# Nanobody design against phenol acid carboxylase

A loop histidine of phenol acid carboxylase lay amid the modelled binding site of this nanobody, with arginine, glutamate and hydrophobic side chains on nearby strands. All structures and effects described here were computed by prediction, and none was measured.

Target sequence: MLWPRNDESVKTAFAKDIENLHLIYDYDAENPTTGEPEKWRYEMWFRSADRIVYAIHGGPMAGRLNYQTADYQCIRPGELWQCNWLEETGTTCSLVYDIKNRKITTMLNFSKGHWEYPEKAHGNKRNEEDFKRWKELAKIGIQTDRKILNDQAKILEAFHGAGELHDIDLNASTL

Starting nanobody: QVQLQESGGGLVQAGGSLRLSCAASGNTKSIYYIGWYRQAPGKEREFVAAIARDGSTNYADSVKGRFTISRDNAKNTVYLQMNSLKPEDTAVYYCASGARLYWGQGTQVTVSS

Computed backbone of the complex, before any changes:
């Protein structure tokens, strides 16, 4: 869903800035075992006005291929967009895409289950057993047992289309 | 962390065949797709072929019909069968994963006329 709602200029900006755009980006991080610098690579495909598709390749969450219902907020056309979504694990995410500076700024509010058992959140939502297991992570702990991470990433590549990701059924359940 | 190791390169006559292997180790459950890239001297690294865990494949136009990519998930290994080789296929061949986060060290393929 596009925000502000019912604004034709936002629809035009979305088509130009966001729609069908695919980003490859790195968080600069440290190996949790060795302490050595390493890159946590993510990719995000802004598939439609209400869907995102993403894959995680590095870091503790690596191996997660997902799609979600998402909302897009136009902060400044051609410059700054915010994308927000809820995940089946109970995790809430907010992502700011800075077009001009080629940066991603992210707030991740992990549920306890997702943060403490990331190996159980691996896989692909298209696999029903994976999707079922992921939903069980949302049931662990109480609502204040959350882990909030804030980070920034550098955008390495930007292009249109699925790339090497599989397209999704736009009507499939996301939660 | 994922480590990739290529093997199977060598010298071959034009029209011949080679089979390259890319063995993955480490956190292999995080690997969804593996691709092959190649770099000839003085040229940029270019895409050759990729295969996803579900078996779907993608090929560069320059190799379609001559190269076949395949995957053995039990061995965490991807293969590139290269047939009808031409001198212009001469390059160092690299496998990559994680949207090109992880690279192997490369294997030399030399095709003599």
């Amino acid at each position: 869903m596009l925000w502000p709602r019912n604004d034709e200029s936002v629809k035009t900006a979305f088509a130009k800035d966001i729609e069908n755009l695919h980003l490859i980006y790195d968080y600069d991080a440290e190996n949790p075992t060795t302490g050595e610098p390493e890159k946590w690579r993510y990719e995000m495909w802004f598939r439609s006005a209400d869907r995102i598709v993403y894959a995680i390749h590095g870091g503790p969450m690596a191996g997660r291929l997902n799609y979600q219902t998402a909302d897009y907020q136009c902060i400044r056309p051609g410059e700054l967009w915010q994308c927000n979504w809820l995940e089946e694990t109970g995790t809430t995410c907010s992502l700011v895409y800075d077009i001009k500076n080629r940066k991603i700024t992210t707030m991740l509010n992990f549920s306890k289950g997702h943060w403490e058992y990331p190996e159980k959140a691996h896989g692909n939502k298209r696999n029903e057993e994976d999707f079922k297991r992921w939903k069980e992570l949302a049931k662990i702990g109480i609502q204040t047992d959350r882990k909030i991470l804030n980070d920034q990433a550098k955008i390495l590549e930007a292009f249109h289309g699925a790339g090497e990701l599989h397209d999704i059924d736009l009507n499939a359940s996301t939660l | 962390q994922v480590q990739l190791q290529e093997s199977g390169g060598g010298l071959v006559q034009a029209g011949g065949s080679l089979r390259l292997s890319c063995a993955a180790s480490g956190n292999t459950k995080s690997i969804y797709y593996i691709g092959w890239y190649r770099q000839a001297p003085g040229k940029e690294r270019e895409f050759v072929a990729a295969i996803a865990r579900d078996g779907s494949t993608n090929y560069a136009d320059s190799v379609k019909g001559r190269f076949t990519i395949s995957r053995d998930n039990a061995k965490n290994t991807v293969y590139l069968q290269m047939n009808s080789l031409k001198p212009e296929d001469t390059a160092v061949y690299y496998c990559a994963s994680g949207a090109r986060l992880y690279w192997g060290q490369g294997t030399q393929v030399t095709v003599s006329s």

Residues are numbered sequentially along each chain, not by an antibody scheme. Every swap was in the binder, and each step was built on, and compared with, the best design so far.

## Step 1: A52F + A99S + L101W

A52 in CDR2 grazed target H166. In CDR3, A99 and L101 rested against target R41 and H57, while A99 also touched target I24 and hydrogen-bonded to R41 through its backbone.

Under these swaps, the interface was predicted to become far weaker. No reliable pose emerged, so the contacts could not identify a cause, and the set was dropped.

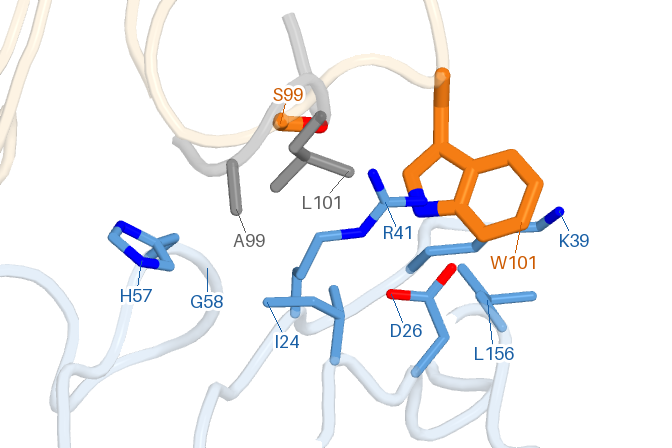
L101W and A99S laid onto the earlier pose near target R41 and H57, with old side chains gray, new ones orange and target residues blue. Here and below, any dashes link polar atoms that lie close in one sampled model; the description keeps to bonds found in a majority of the models.

## Step 2: D54N + S56Y + A99T

In CDR2, D54 brushed target H166 and S56 hydrogen-bonded to it. A99 sat against target I24, R41 and H57.

This variant was likely a much poorer binder than the best design so far and was discarded. It could not be placed with confidence. Branched threonine may have crowded the space at 99, but that swap was not isolated.

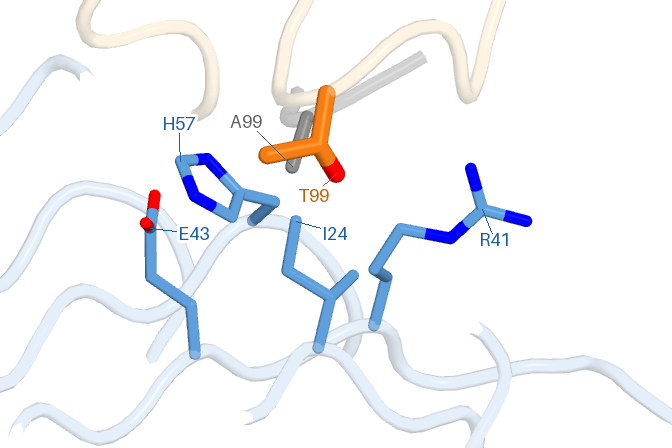
A99T beside target I24, R41, E43 and H57.

## Step 3: Y33F + A52V + L101I

Y33 in CDR1 hydrogen-bonded to target E43 and leaned on target H57 and E164. A52 skimmed target H166, and L101 met target R41 and H57.

With these swaps, the complex was expected to form far less readily. No dependable pose was available to explain why, and the starting design stayed.

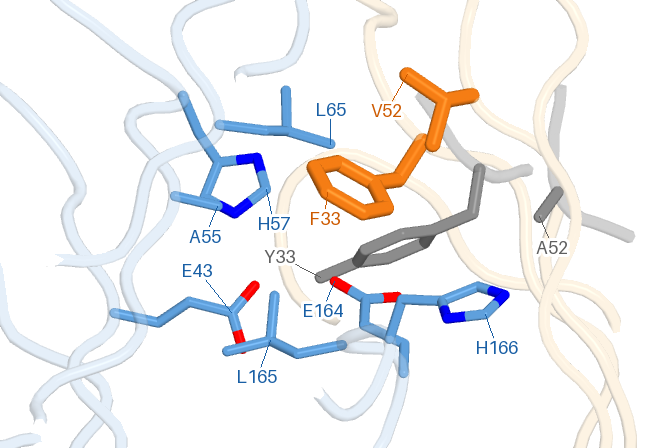
Y33F and A52V near target E43, H57, E164 and H166.

## Step 4: Y33I + D54E + G98N

Y33 lay against target H57 and E164, with a hydrogen bond to target E43. D54 only grazed target H166, as G98 in CDR3 did target R41 and H57.

The computed verdict was improved binding, and all three swaps were carried forward. I33 kept the contact with target E164, while the longer E54 hydrogen-bonded to target N124. N98 lay against target H57 and hydrogen-bonded to its backbone. These polar contacts may have outweighed the lost tyrosine bond, though no swap could be credited alone.

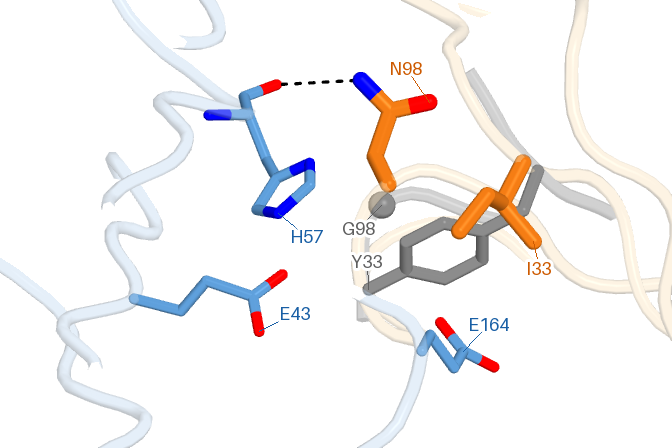
Y33I and G98N with target E43, H57 and E164.

## Step 5: Y32K + E54H + L101I

Y32 in CDR1 lay against target L65 and H166, hydrogen-bonding to the latter. E54 bonded to target N124, and L101 touched target R41.

The set appeared highly detrimental to predicted binding and was not kept. The pose was too uncertain to read. Lysine may have suited the leucine neighbour poorly, but either other swap could have been responsible.

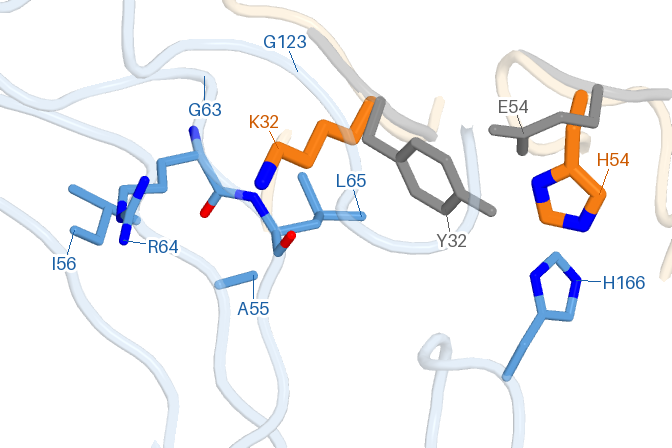
Y32K and E54H laid onto the earlier pose near target L65, G123 and H166.

## Step 6: Y32F

This swap removed only the hydroxyl of Y32, which contacted target L65 and hydrogen-bonded to target H166.

It was annotated as affinity-enhancing in the prediction and was retained. F32 settled against target A62 and G63, small residues that plausibly suited a nonpolar ring. Binder I33 gained target H57, and framework F47 gained target G163 and E164. Binder N98 lost its hold on target H57, and R100 its backbone bond to target R41. The added packing apparently outweighed the lost hydrogen bonds.

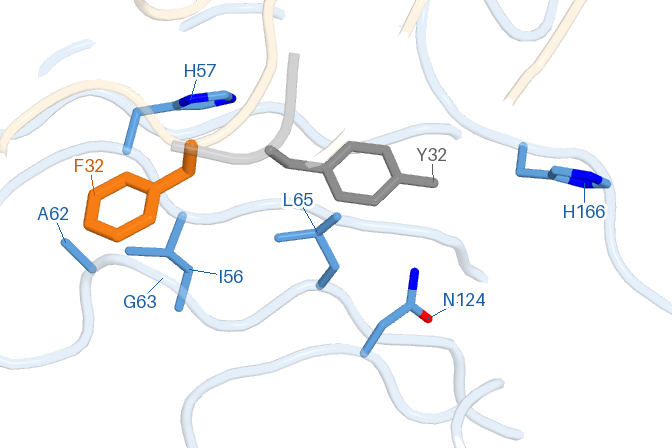
Y32F among target A62, G63, L65 and H166.

## Step 7: A50G + N98V + R100G

A50 in CDR2 touched target E164, and N98 skimmed target R41 and H57. R100 in CDR3 lay along target I24 and F159 and formed a salt bridge with target E157.

The interface was predicted to weaken greatly, so the step 6 design stayed. No credible pose was found. Glycine could supply neither the arginine's packing nor its charge, a plausible but unisolated cause.

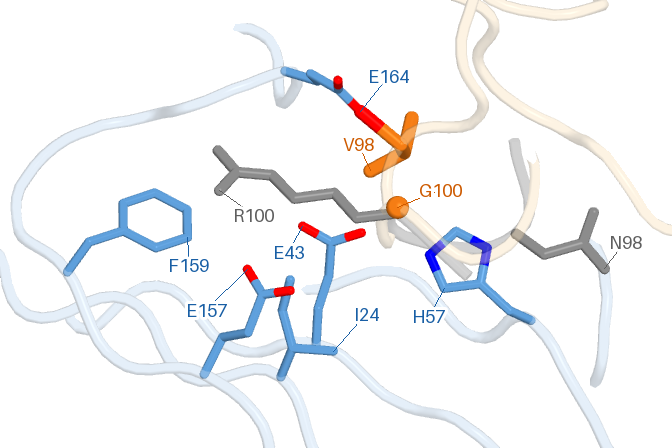
R100G and N98V near target I24, H57, E157 and F159.

## Step 8: K29S + A52S + S56Y

K29 in CDR1 had no consistent target partner. A52 grazed target L65, and S56 hydrogen-bonded to target N124.

This was likely a better binder than the best design so far, and replaced it. Y56 spread over target N124, R126 and H166 and hydrogen-bonded to the backbone of target R126 and N127. S29 still had no steady partner, and S52 only brushed target L65 and N124. Binder E54 traded its hydrogen bond for contact with target G123, coming near the like-charged target D130. The tyrosine's reach seemed the likeliest explanation, although it was never tested alone.

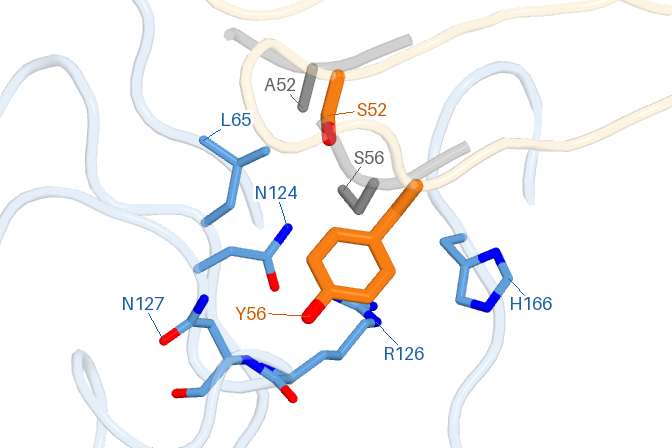
S56Y and A52S with target L65, N124, R126, N127 and H166.

## Step 9: S52G

S52 made only glancing contact with target L65 and N124.

With glycine there, the complex was expected to form less readily, and serine stayed. G52 had no steady partner and the pose shifted. Binder F32 moved from target A62 to R64 and L65, while binder I33 lost target H57 and L65. A small side chain at 52 may have helped steady CDR2, which glycine would leave more flexible.

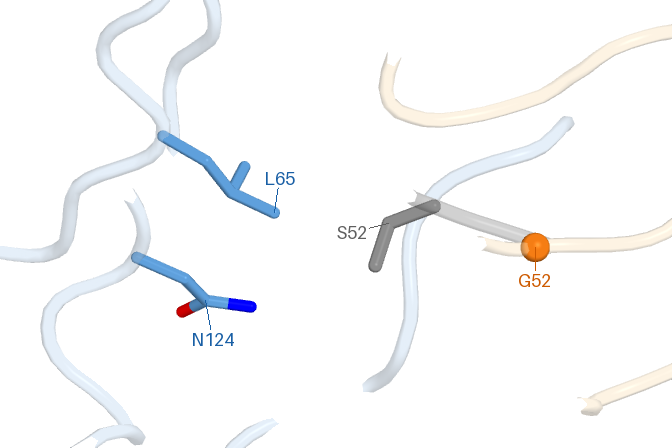
S52G beside target L65 and N124.

## Step 10: A99S

A99 nestled against target R41 and H57, its backbone hydrogen-bonded to R41.

The computed verdict was sharply reduced binding, so alanine stayed. S99 kept the backbone bond and the H57 contact, and added hydrogen bonds to target E43 and E164, but no longer packed against R41. The contacts did not readily explain so large a loss. Perhaps burying a hydroxyl here cost more than its bonds returned.

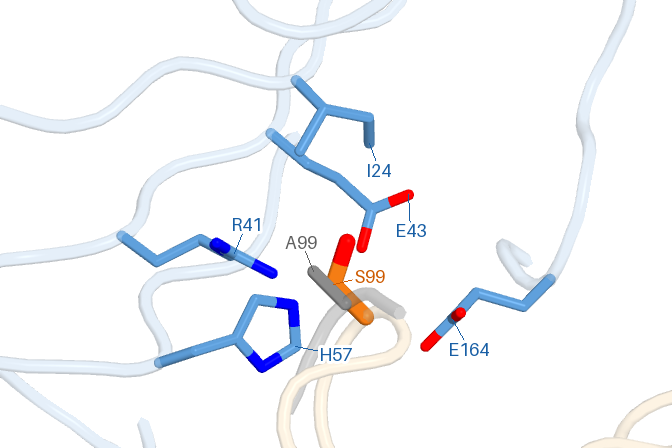
A99S among target R41, E43, H57 and E164.

## Step 11: S30L + I33V + N98D

S30 in CDR1 and N98 both brushed target H57, with N98 also near target R41. I33 fitted against target H57, L65 and E164.

These swaps appeared very harmful to modelled binding and were dropped. No trustworthy pose resulted. Aspartate might have been repelled by the site's glutamates, but the effects could not be separated.

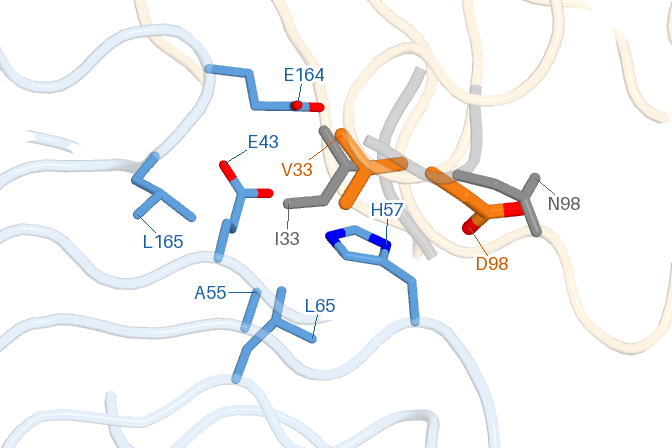
I33V and N98D laid onto the earlier pose near target E43, H57, L65 and E164.

## Step 12: F32G + I33V + A99S

F32 covered target A62 and G63, and I33 touched target H57, L65 and E164. A99 rested on target R41 and H57.

The prediction marked this set as strongly affinity-reducing, and it was set aside. G32 merely grazed target L65, V33 held only target E164, and binder F47 lost target G163 and E164. S99 kept the alanine's contacts. Thinner CDR1 packing probably contributed, though A99S alone had already caused a large predicted loss.

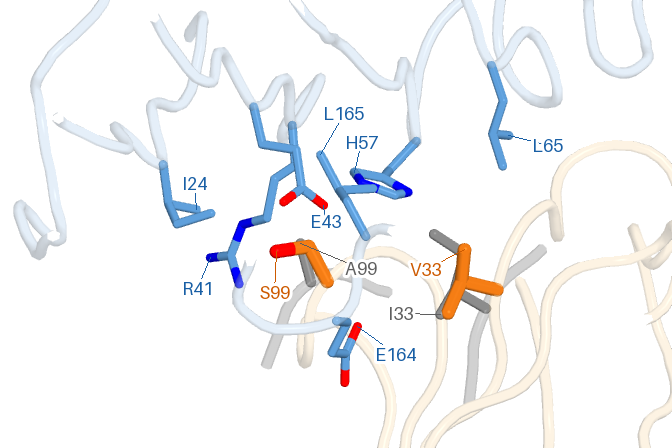
A99S and I33V with target R41, H57, L65 and E164.

## Step 13: I33V

This swap took one carbon from I33, which spanned target H57, L65 and E164.

The interface was predicted to become weaker, so isoleucine stayed. V33 reached only target E164 and the pose shifted. Binder F32 left target A62 for A55 and H57, and binder F47 lost target G163 and E164. Valine was probably too short to bridge the same surface.

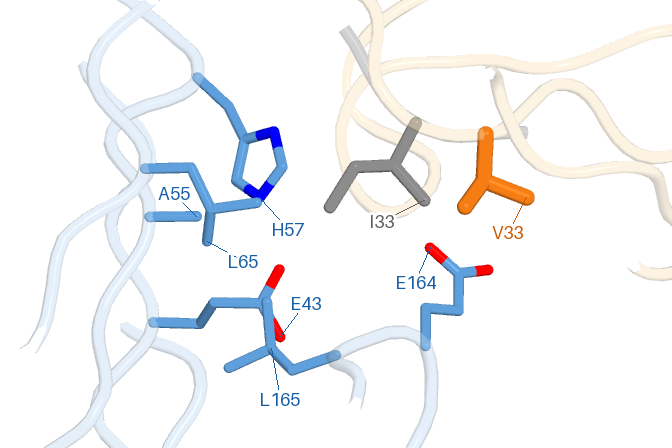
I33V near target H57, L65 and E164.

## Step 14: I33L + N58R + R100M

I33 touched target H57, L65 and E164. N58 in CDR2 lay on target L165 and hydrogen-bonded to the backbone of target G163 and L165. R100 contacted target I24 and F159 and paired with target E157.

The variant was likely a far poorer binder and was not adopted. L33 kept only target L65, R58 touched target A162 without the backbone bonds, and M100 kept target F159 without the salt bridge. Any of these losses could have mattered.

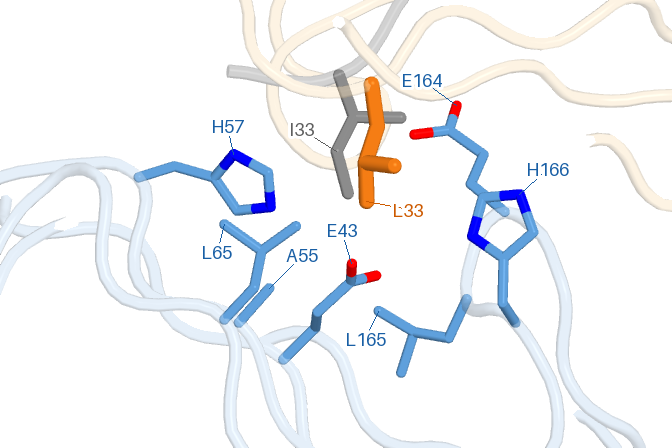
I33L near target H57, L65 and E164.

## Step 15: E54I

E54 lay against target G123 and N124, close to the negative charge of target D130.

With isoleucine, the complex was expected to form much less readily, so glutamate stayed. I54 only brushed target N124 and N127. Removing the like charge was evidently not enough, perhaps because a branched, nonpolar side chain fitted this polar loop badly.

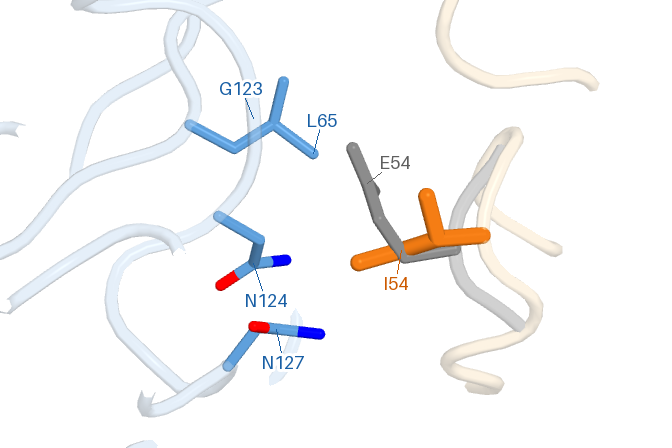
E54I near target G123, N124 and N127.

## Final design

The overall best came from step 8 and carried K29S + Y32F + Y33I + A52S + D54E + S56Y + G98N. It was predicted to bind far better than the start, with a confidently modelled interface.

Final nanobody: QVQLQESGGGLVQAGGSLRLSCAASGNTSSIFIIGWYRQAPGKEREFVAAISREGYTNYADSVKGRFTISRDNAKNTVYLQMNSLKPEDTAVYYCASNARLYWGQGTQVTVSS

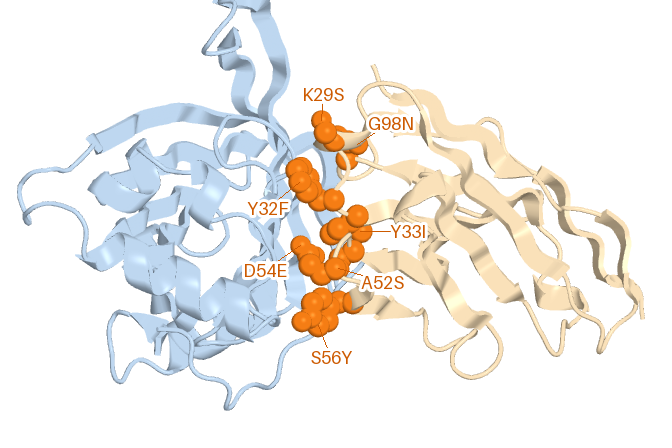
The whole final complex, with the target pale blue, the binder pale orange and side chains that differ from the start as orange spheres.

## What this target wants from a binder

The predictions favored nonpolar packing from CDR1: phenylalanine at 32 against target A62 and G63, and isoleucine at 33 across target H57, L65 and E164. Binder F47 and A50 also met target E164.

In CDR2, they favored serine over glycine at 52 and glutamate over isoleucine at 54. With less direct evidence, they favored tyrosine at 56 on the target loop around R126, and asparagine at 58 bonding to the backbone of target G163 and L165.

In CDR3, they favored alanine at 99 against target R41 and H57. Binder R100, paired with target E157, and L101, on target R41, persisted but were never swapped alone.

The clearest swaps to avoid were serine at 99 and isoleucine at 54, followed by valine at 33 and glycine at 52. Extra hydrogen bonds did not guarantee better predicted binding, and even lightly touching residues could matter.